Biochemist: Which surface does this nanobody cover on its target, a DUF2019 domain-containing protein from Hymenobacter?

The target sequence: MTSIALLVHQYHAAASQHRQATERGDASTANQKHAQLMRAYRTLKRQGEAAVAQLVPLLDNHDPAVASWAATHLLPSHEQQARAALQRISQLSGVVALGATMVLQEWVNGRLRID

The starting nanobody, numbered sequentially along its chain: QVQLQESGGGLVQAGGSLRLSCAASGRTEGINAMGWFRQAPGKEREFVAAVHVSTGRIYNADSVKGRFTISRDNAKNTVSLQMNSLKPEDTAVYYCAAMTFTPENPQINWYWGQGTQVTVSS

In silico complex, binder last:
């Protein structure tokens, strides 16, 4: 069983690399990093709510892409904190702000699905 | 798929202005944002500006804030970039971009045009 600390590290790295690939228009790499991010998230989720809660410190990460992904995955269990982070990120410049706006909009409208 | 056609590039003197336009065609349902990226010689492609389709909210890169204005014509699925106070550093191939958002385990996908050259001479 992979340790929670290693899973959070893998999650962080995948989120950061996903942003970099997205900003340069590299869809193949972005898809690979999204899959890695989702594997780390799902593995944390299978270990229980306490494991998923270890993403909460990432809401304050200096990389807004890491914070935005953590907020996205924390919406179901830590909604107030996650929405606050997404709102903050949506006020930044650049592509990450657009992504945060989309996530927040789809969550409020009941269309966002996080498995 | 989505097809994007840029126009309006060219050669312009520093301090001048230029207006780029982009039309989206094909499967345009599901476009959540349209915008512009650029790639200068020897550099990675970088974000310039985008508009969120449903709200009209505008996003700019810091390097162009105050000088570039993005706008969208909803009826035509077109986006324009008004570029003022151009500098030699703005010389690049400018790519129109469209973004789709998939709400399941959310994912952002970008579609790109062929690019239009903007050259700013001193």
């Amino acid at each position: 069983m992979t340790s929670i600390a290693l899973l959070v590290h893998q999650y962080h790295a995948a989120a950061s690399q996903h942003r970099q690939a997205t900003e340069r228009g590299d869809a193949s790499t972005a898809n690979q990093k999204h899959a890695q991010l989702m594997r780390a998230y799902r593995t944390l989720k299978r270990q229980g709510e306490a494991a998923v809660a270890q993403l909460v410190p990432l809401l304050d990460n200096h990389d807004p892409a890491v914070a935005s992904w953590a907020a996205t995955h924390l919406l179901p269990s830590h909604e107030q904190q996650a929405r606050a982070a997404l709102q903050r990120i949506s006020q930044l410049s650049g592509v990450v702000a657009l992504g945060a706006t989309m996530v927040l909009q789809e969550w409020v409208n009941g269309r966002l699905r996080i498995d | 798929q989505v097809q994007l056609q840029e126009s309006g590039g060219g050669l312009v003197q520093a301090g001048g202005s230029l207006r780029l336009s982009c039309a989206a065609s094909g499967r345009t349902e599901g476009i959540n944002a349209m915008g512009w990226f650029r790639q200068a010689p020897g550099k990675e492609r970088e974000f310039v500006a985008a508009v969120h389709v449903s709200t009209g909210r505008i996003y700019n890169a810091d390097s162009v804030k105050g000088r570039f204005t993005i706008s969208r014509d909803n009826a035509k699925n077109t986006v324009s970039l008004q570029m003022n106070s151009l500098k030699p550093e703005d010389t690049a191939v400018y790519y129109c971009a469209a973004m789709t958002f998939t709400p399941e385990n959310p994912q952002i996908n970008w579609y790109w045009g062929q690019g239009t050259q903007v050259t700013v001479s001193s």

Structural biologist: It covers a largely hydrophobic helical face around target Leu98 and Met102. CDR2 reaches target Gln105, CDR3 extends to His34 and the tail around Arg113, and the framework lies against Glu23 and Gly25. All structures and outcomes here are computational predictions, not measurements.

Biochemist: What does p.Ile108Phe do in the binder's CDR3?

Structural biologist: It ranks about the same, so the starting design remains the baseline. Isoleucine only grazes target Gly99, while phenylalanine rests against Trp69, Gly99 and Met102. The ring fits, without evident benefit.

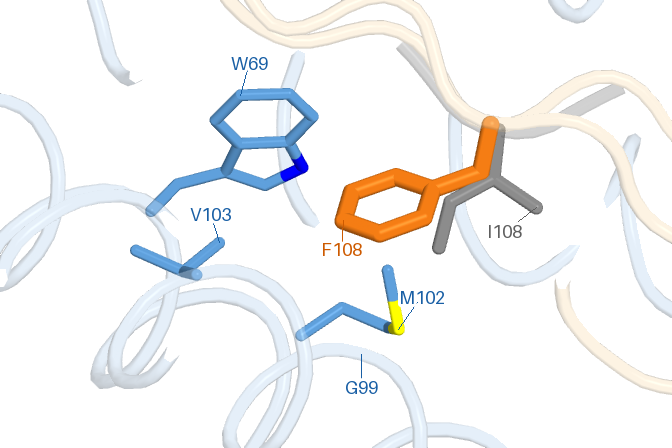
Binder p.Ile108Phe near target Trp69, Gly99 and Met102, with the old side chain gray, the new one orange and target residues blue. These views use one predicted model apiece and draw its polar contacts as dashes; a bond that most other predictions lack is treated as absent in the text.

Biochemist: And p.Phe101Tyr, also in CDR3?

Structural biologist: That ranks far lower. Phenylalanine nestles among target Met102, Val103, Glu106 and Leu112. With tyrosine, the binder cannot be placed reliably, so I can only infer that this mostly nonpolar site resists the added hydroxyl.

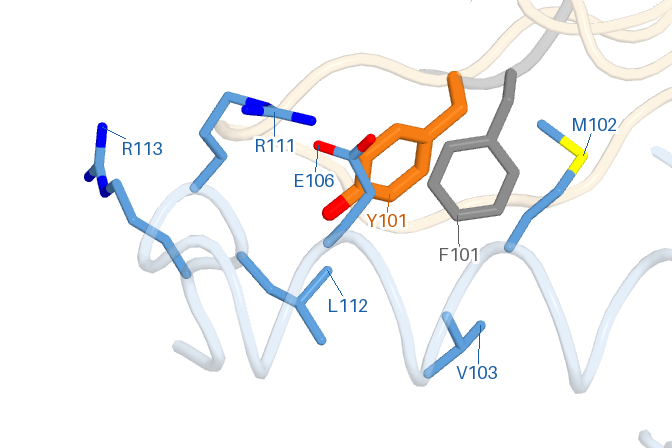
Binder p.Phe101Tyr near target Met102, Val103, Glu106 and Leu112.

Biochemist: What about p.Ser54Ile/p.Arg57Phe/p.Phe101Ile/p.Pro106Arg?

Structural biologist: It is predicted to bind far worse. In CDR2, positions 54 and 57 lose hydrogen bonds to target Gln105 and the Ser90 backbone. Binder Ile101 no longer reaches Val103 or Leu112, although Arg106 gains bonds to target Ser68 and Thr72. No single change can be blamed.

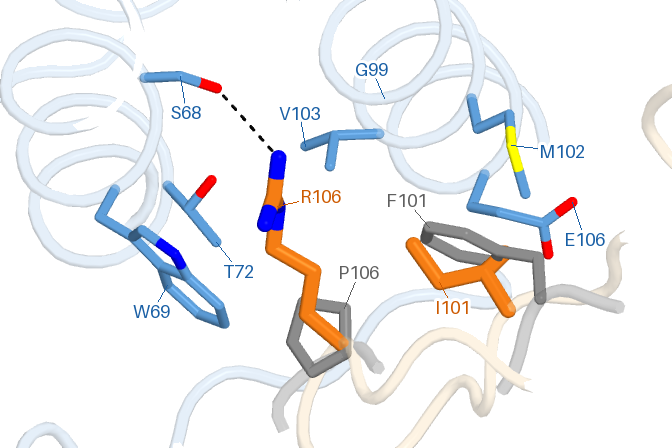
Binder p.Pro106Arg and p.Phe101Ile near target Ser68, Thr72 and Met102.

Biochemist: How does p.Ser54Leu/p.Pro103Tyr/p.Glu104Asn/p.Pro106Glu fare?

Structural biologist: Far lower than the baseline. Binder Glu106 forms a salt bridge with target Arg42, but Leu54 loses Gln105, and positions 103 to 105 give up their bonds to target Arg113. CDR3 seems to loosen from the tail.

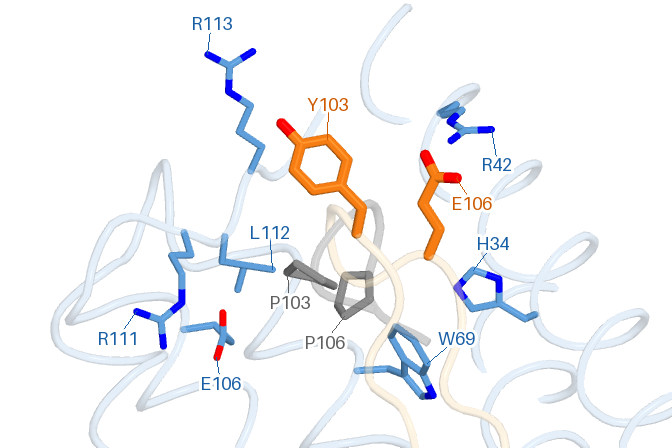
Binder p.Pro106Glu and p.Pro103Tyr near target Arg42, Leu112 and Arg113.

Biochemist: What happens with p.Pro106Gly alone?

Structural biologist: The design ranks lower. Proline touches target Thr72 and Leu112, and its backbone bonds to His34. Glycine merely brushes Trp69 and Leu112, and its flexibility may unsettle the loop.

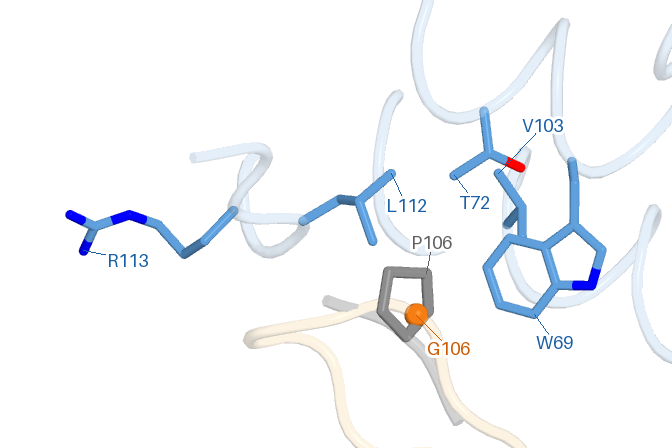
Binder p.Pro106Gly near target Trp69, Thr72 and Leu112.

Biochemist: And next door, p.Asn105Met?

Structural biologist: It is predicted to bind worse. Asparagine hydrogen-bonds, through backbone or side chain, to target His34, Arg113 and Asp115. Methionine keeps none of these bonds, suggesting that a long nonpolar chain suits this spot poorly.

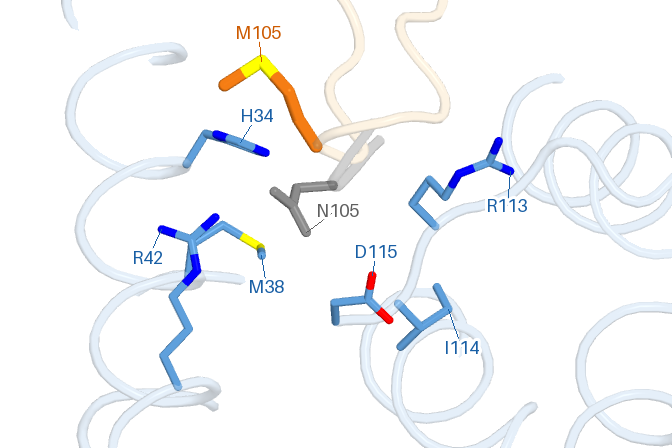
Binder p.Asn105Met near target His34, Arg113 and Asp115.

Biochemist: In CDR1, what does p.Ala33Tyr do?

Structural biologist: It ranks far lower. Alanine sits against target Leu98. Tyrosine instead reaches Met102 and bonds to Glu106, while the binder shifts and loses framework contacts with Glu23 and Val95. The ring is probably too large here.

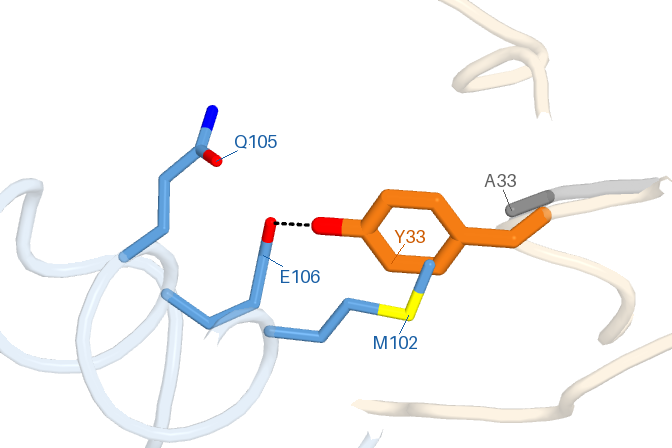
Binder p.Ala33Tyr near target Met102 and Glu106, with the old binder overlaid on the new pose.

Biochemist: What about p.Ala33Ser/p.Pro103Arg/p.Asn105Val?

Structural biologist: Predicted binding is far worse. Binder Ser33 still touches target Leu98, but Val105 loses asparagine's bonds, and Arg103 trades a backbone bond with target Arg113 for a like charge beside it. Lost bonds and repulsion may both contribute.

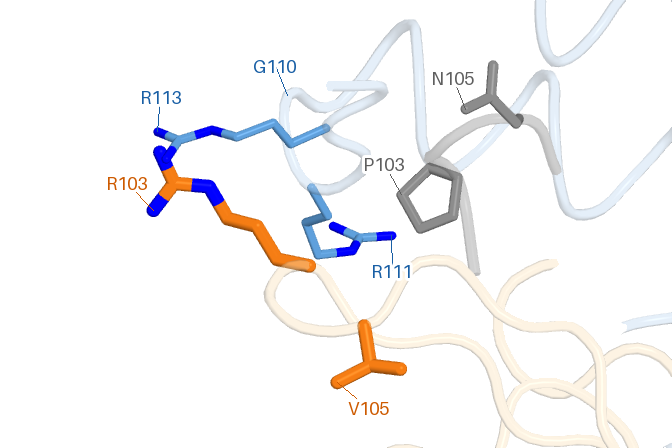
Binder p.Asn105Val and p.Pro103Arg near target Arg111 and Arg113, with the old binder overlaid on the new pose.

Biochemist: How about p.Pro106His?

Structural biologist: It ranks lower. Histidine adds contacts with target Met38, Trp69 and Ile114 and bonds to the Arg113 backbone. However, binder residues 104 and 105 lose contacts with Arg113, so its bulk may displace its neighbors.

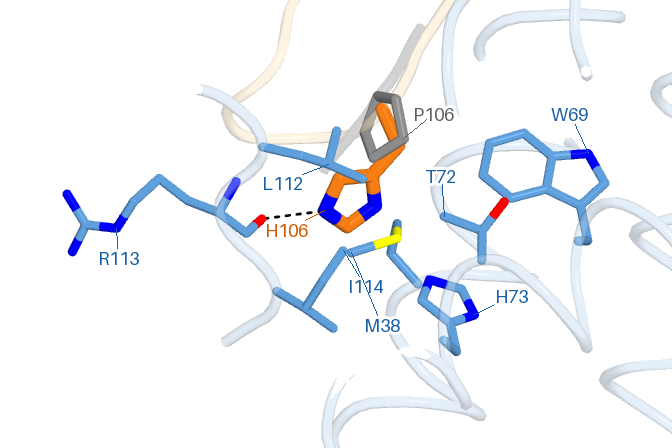
Binder p.Pro106His near target Met38, Trp69, Arg113 and Ile114.

Biochemist: And p.Glu104Ser in the same loop?

Structural biologist: This ranks higher and becomes the baseline. Glutamate's salt bridge with target Arg113 disappears, and serine only skims Arg113 and Asp115. Binder Pro103 gains contact with target Glu106, so the loop may settle differently, but the contacts offer no clear explanation.

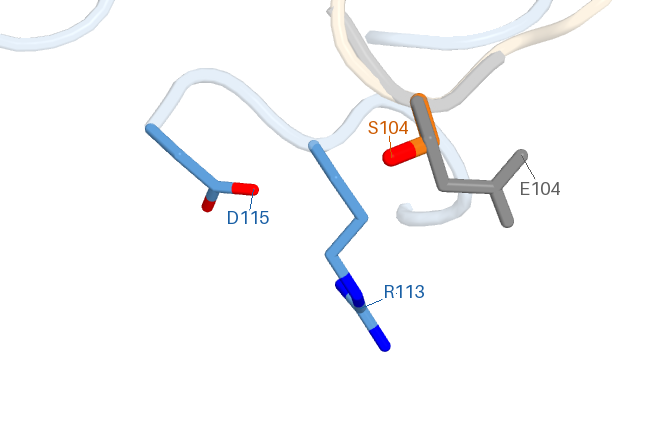
Binder p.Glu104Ser near target Arg113 and Asp115.

Biochemist: What does p.Asn32Asp do in CDR1?

Structural biologist: It is predicted to bind better and joins the baseline. Both side chains lie against target Met102, so the contacts do not show why the negative charge helps.

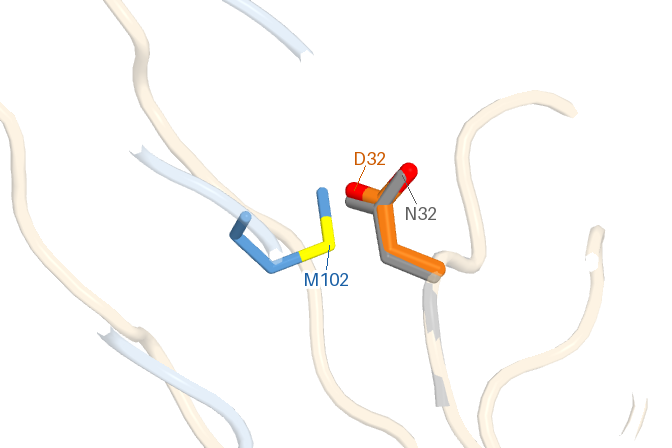
Binder p.Asn32Asp near target Met102.

Biochemist: What about p.Asn105Ser/p.Pro106Ala/p.Ile108Phe?

Structural biologist: The combination ranks higher, and all three changes carry forward. Binder Ser105 lets go of the tail but keeps the backbone bond to target His34. Ala106 moves from Thr72 and Leu112 to Trp69, and Phe108 again covers Trp69, Gly99 and Met102. Smaller neighbors may help the ring settle, though the credit belongs to the set.

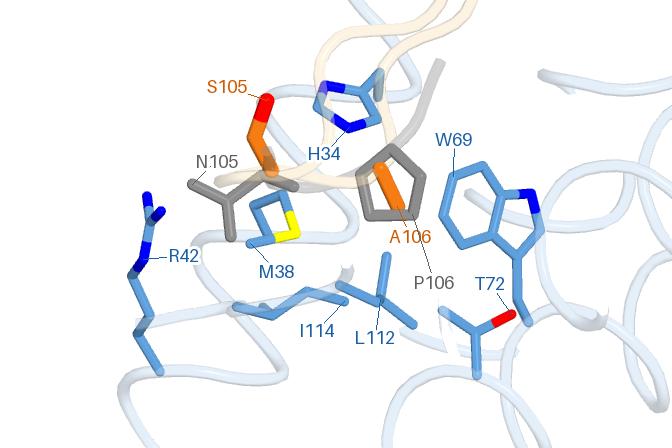
Binder p.Asn105Ser and p.Pro106Ala near target His34, Trp69 and Thr72.

Biochemist: In CDR2, how does p.His52Arg fare?

Structural biologist: It ranks far lower. Histidine lies against target Leu98 and Thr101. Arginine touches Leu98 and Met102 and bonds to Gln105, while binder Ser54 loses its own bond there. A long, charged chain may be costly on this hydrophobic face.

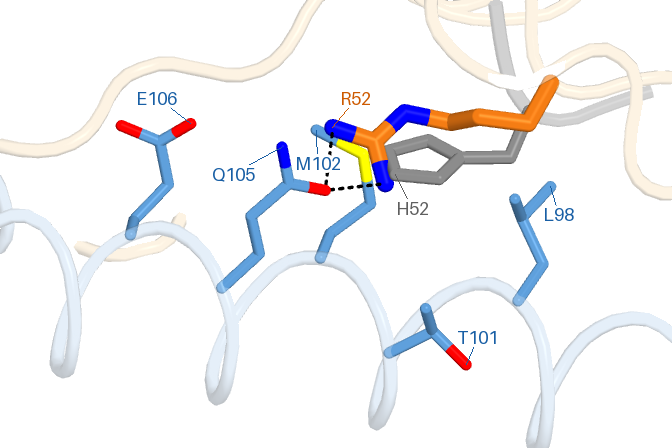
Binder p.His52Arg near target Leu98, Met102 and Gln105.

Biochemist: And p.Asp32Phe/p.Arg57Tyr/p.Tyr59Lys?

Structural biologist: This design is predicted to bind far worse, and its pose shifts. Binder Phe32 adds contact with target Glu106, while Tyr57 abandons the Ser90 backbone for Thr101 and Gln105. Lys59 bonds to the Leu92 backbone, giving up tyrosine's hold on Ala97, Leu98 and Thr101. The effects cannot be separated.

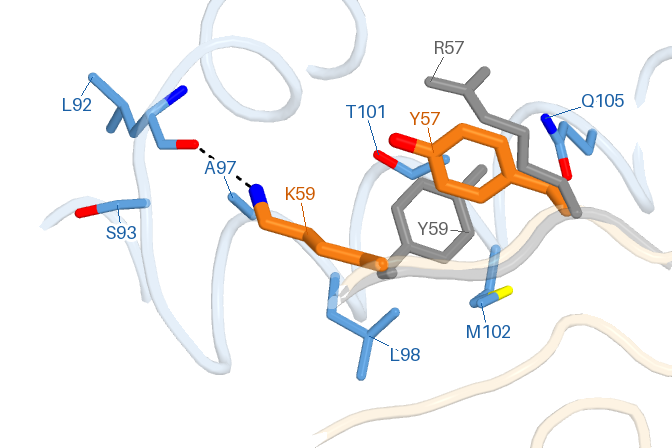
Binder p.Tyr59Lys and p.Arg57Tyr near target Leu92, Leu98 and Thr101, with the old binder overlaid on the new pose.

Biochemist: What does p.Met99Leu do in CDR3?

Structural biologist: It ranks far lower. Leucine keeps methionine's contact with target Met102 and adds Leu98, which binder Trp110 stops touching. The branched side chain might compete with that tryptophan for space.

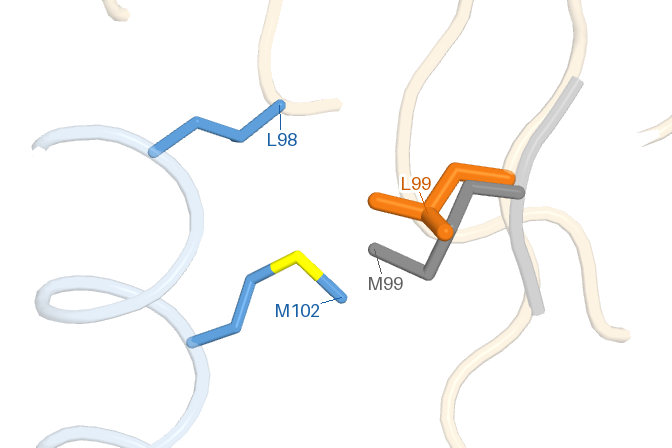
Binder p.Met99Leu near target Leu98 and Met102.

Biochemist: How about p.Ser54Thr?

Structural biologist: The ranking hardly moves, and the baseline stays. Serine's hydrogen bond to target Gln105 gives way to a faint touch, suggesting that this bond is dispensable.

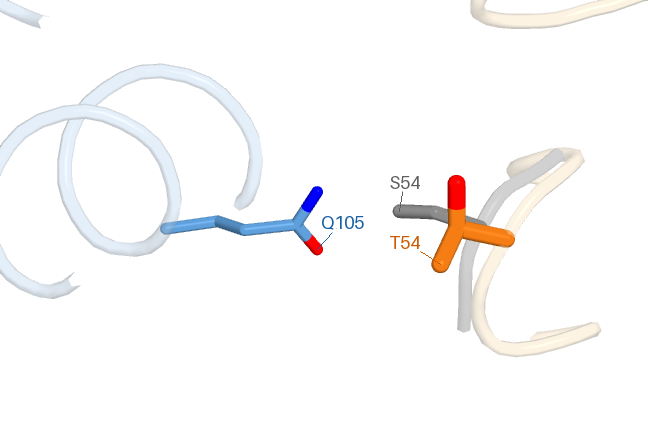
Binder p.Ser54Thr near target Gln105.

Biochemist: And p.Asp32Gln?

Structural biologist: It is predicted to bind worse. Glutamine keeps the contact with target Met102 and adds a hydrogen bond to Glu106, so the contacts do not explain the drop. Aspartate's charge or shorter reach may matter.

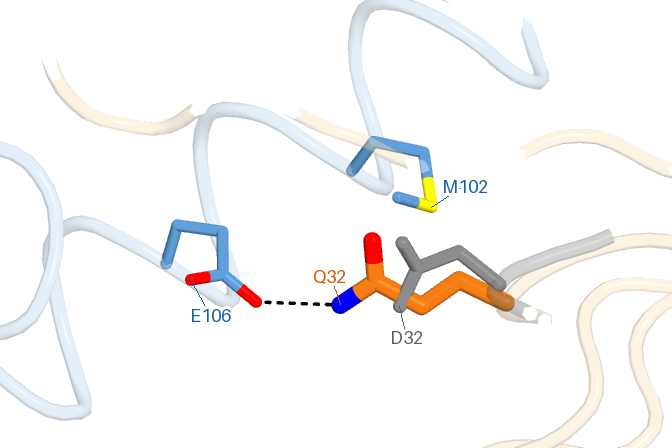
Binder p.Asp32Gln near target Met102 and Glu106.

Biochemist: What happens with p.Ile58Ala/p.Met99Leu/p.Thr100Arg/p.Trp110Phe?

Structural biologist: It ranks higher and becomes the baseline. Binder positions 58 and 100 make no lasting target contact before or after. Leu99 leaves target Met102 and just grazes Leu98, position 110 moves from Leu98 to Gly25, and framework Arg45 gains bonds to the Arg24 and Gly25 backbones. Leucine was costly alone, so the smaller ring at 110 may accommodate it, but no design isolates that pairing.

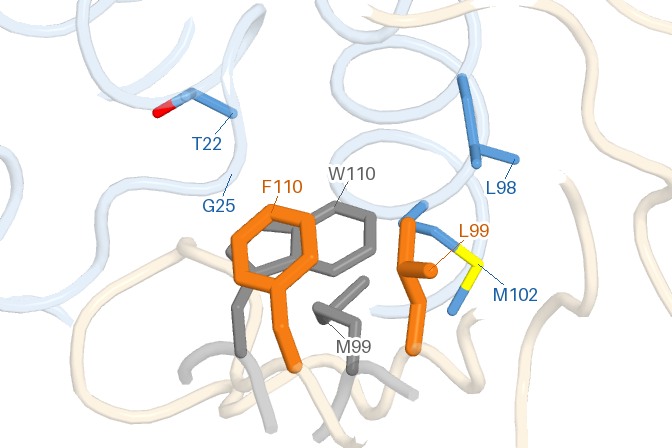
Binder p.Trp110Phe and p.Met99Leu near target Gly25, Leu98 and Met102.

Biochemist: Which design is best overall?

Structural biologist: That last one, which ranks far higher than the start and has a confidently predicted interface. It carries p.Asn32Asp/p.Ile58Ala/p.Met99Leu/p.Thr100Arg/p.Glu104Ser/p.Asn105Ser/p.Pro106Ala/p.Ile108Phe/p.Trp110Phe.

Its sequence: QVQLQESGGGLVQAGGSLRLSCAASGRTEGIDAMGWFRQAPGKEREFVAAVHVSTGRAYNADSVKGRFTISRDNAKNTVSLQMNSLKPEDTAVYYCAALRFTPSSAQFNFYWGQGTQVTVSS

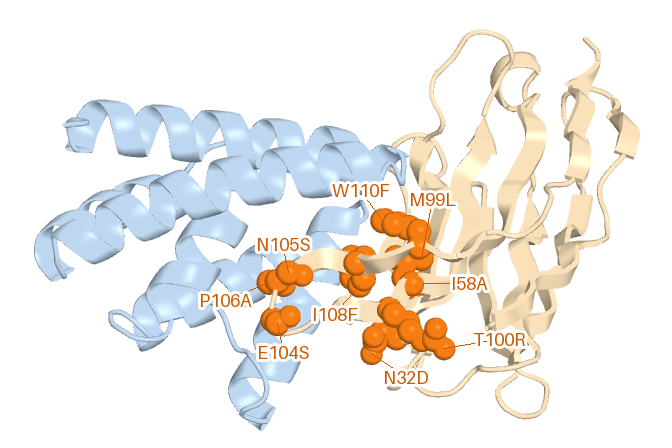
The final complex, with the target pale blue, the binder pale orange and side chains that differ from the start as orange spheres.

Biochemist: So what does this target want from a binder?

Structural biologist: The predictions favor close, mostly uncharged cover over target Leu98 and Met102: a small residue at binder position 33, histidine at 52 and phenylalanine at 101, supported by Tyr59 and Phe108. At the edges, they favor aspartate at 32 and serine at 104. Small residues at 105 and 106 work alongside Phe108, with position 105 bonding to target His34. Binder Arg57 holds the target's Ser90 backbone, and the framework meets Arg24 and Gly25.

They disfavor tyrosine at 33 or 101, arginine at 52, glutamine at 32, methionine at 105, glycine or histidine at 106, and leucine at 99 without its accompanying changes. An extra hydrogen bond or salt bridge does not reliably improve predicted binding, so each change needs judging together with its neighbors.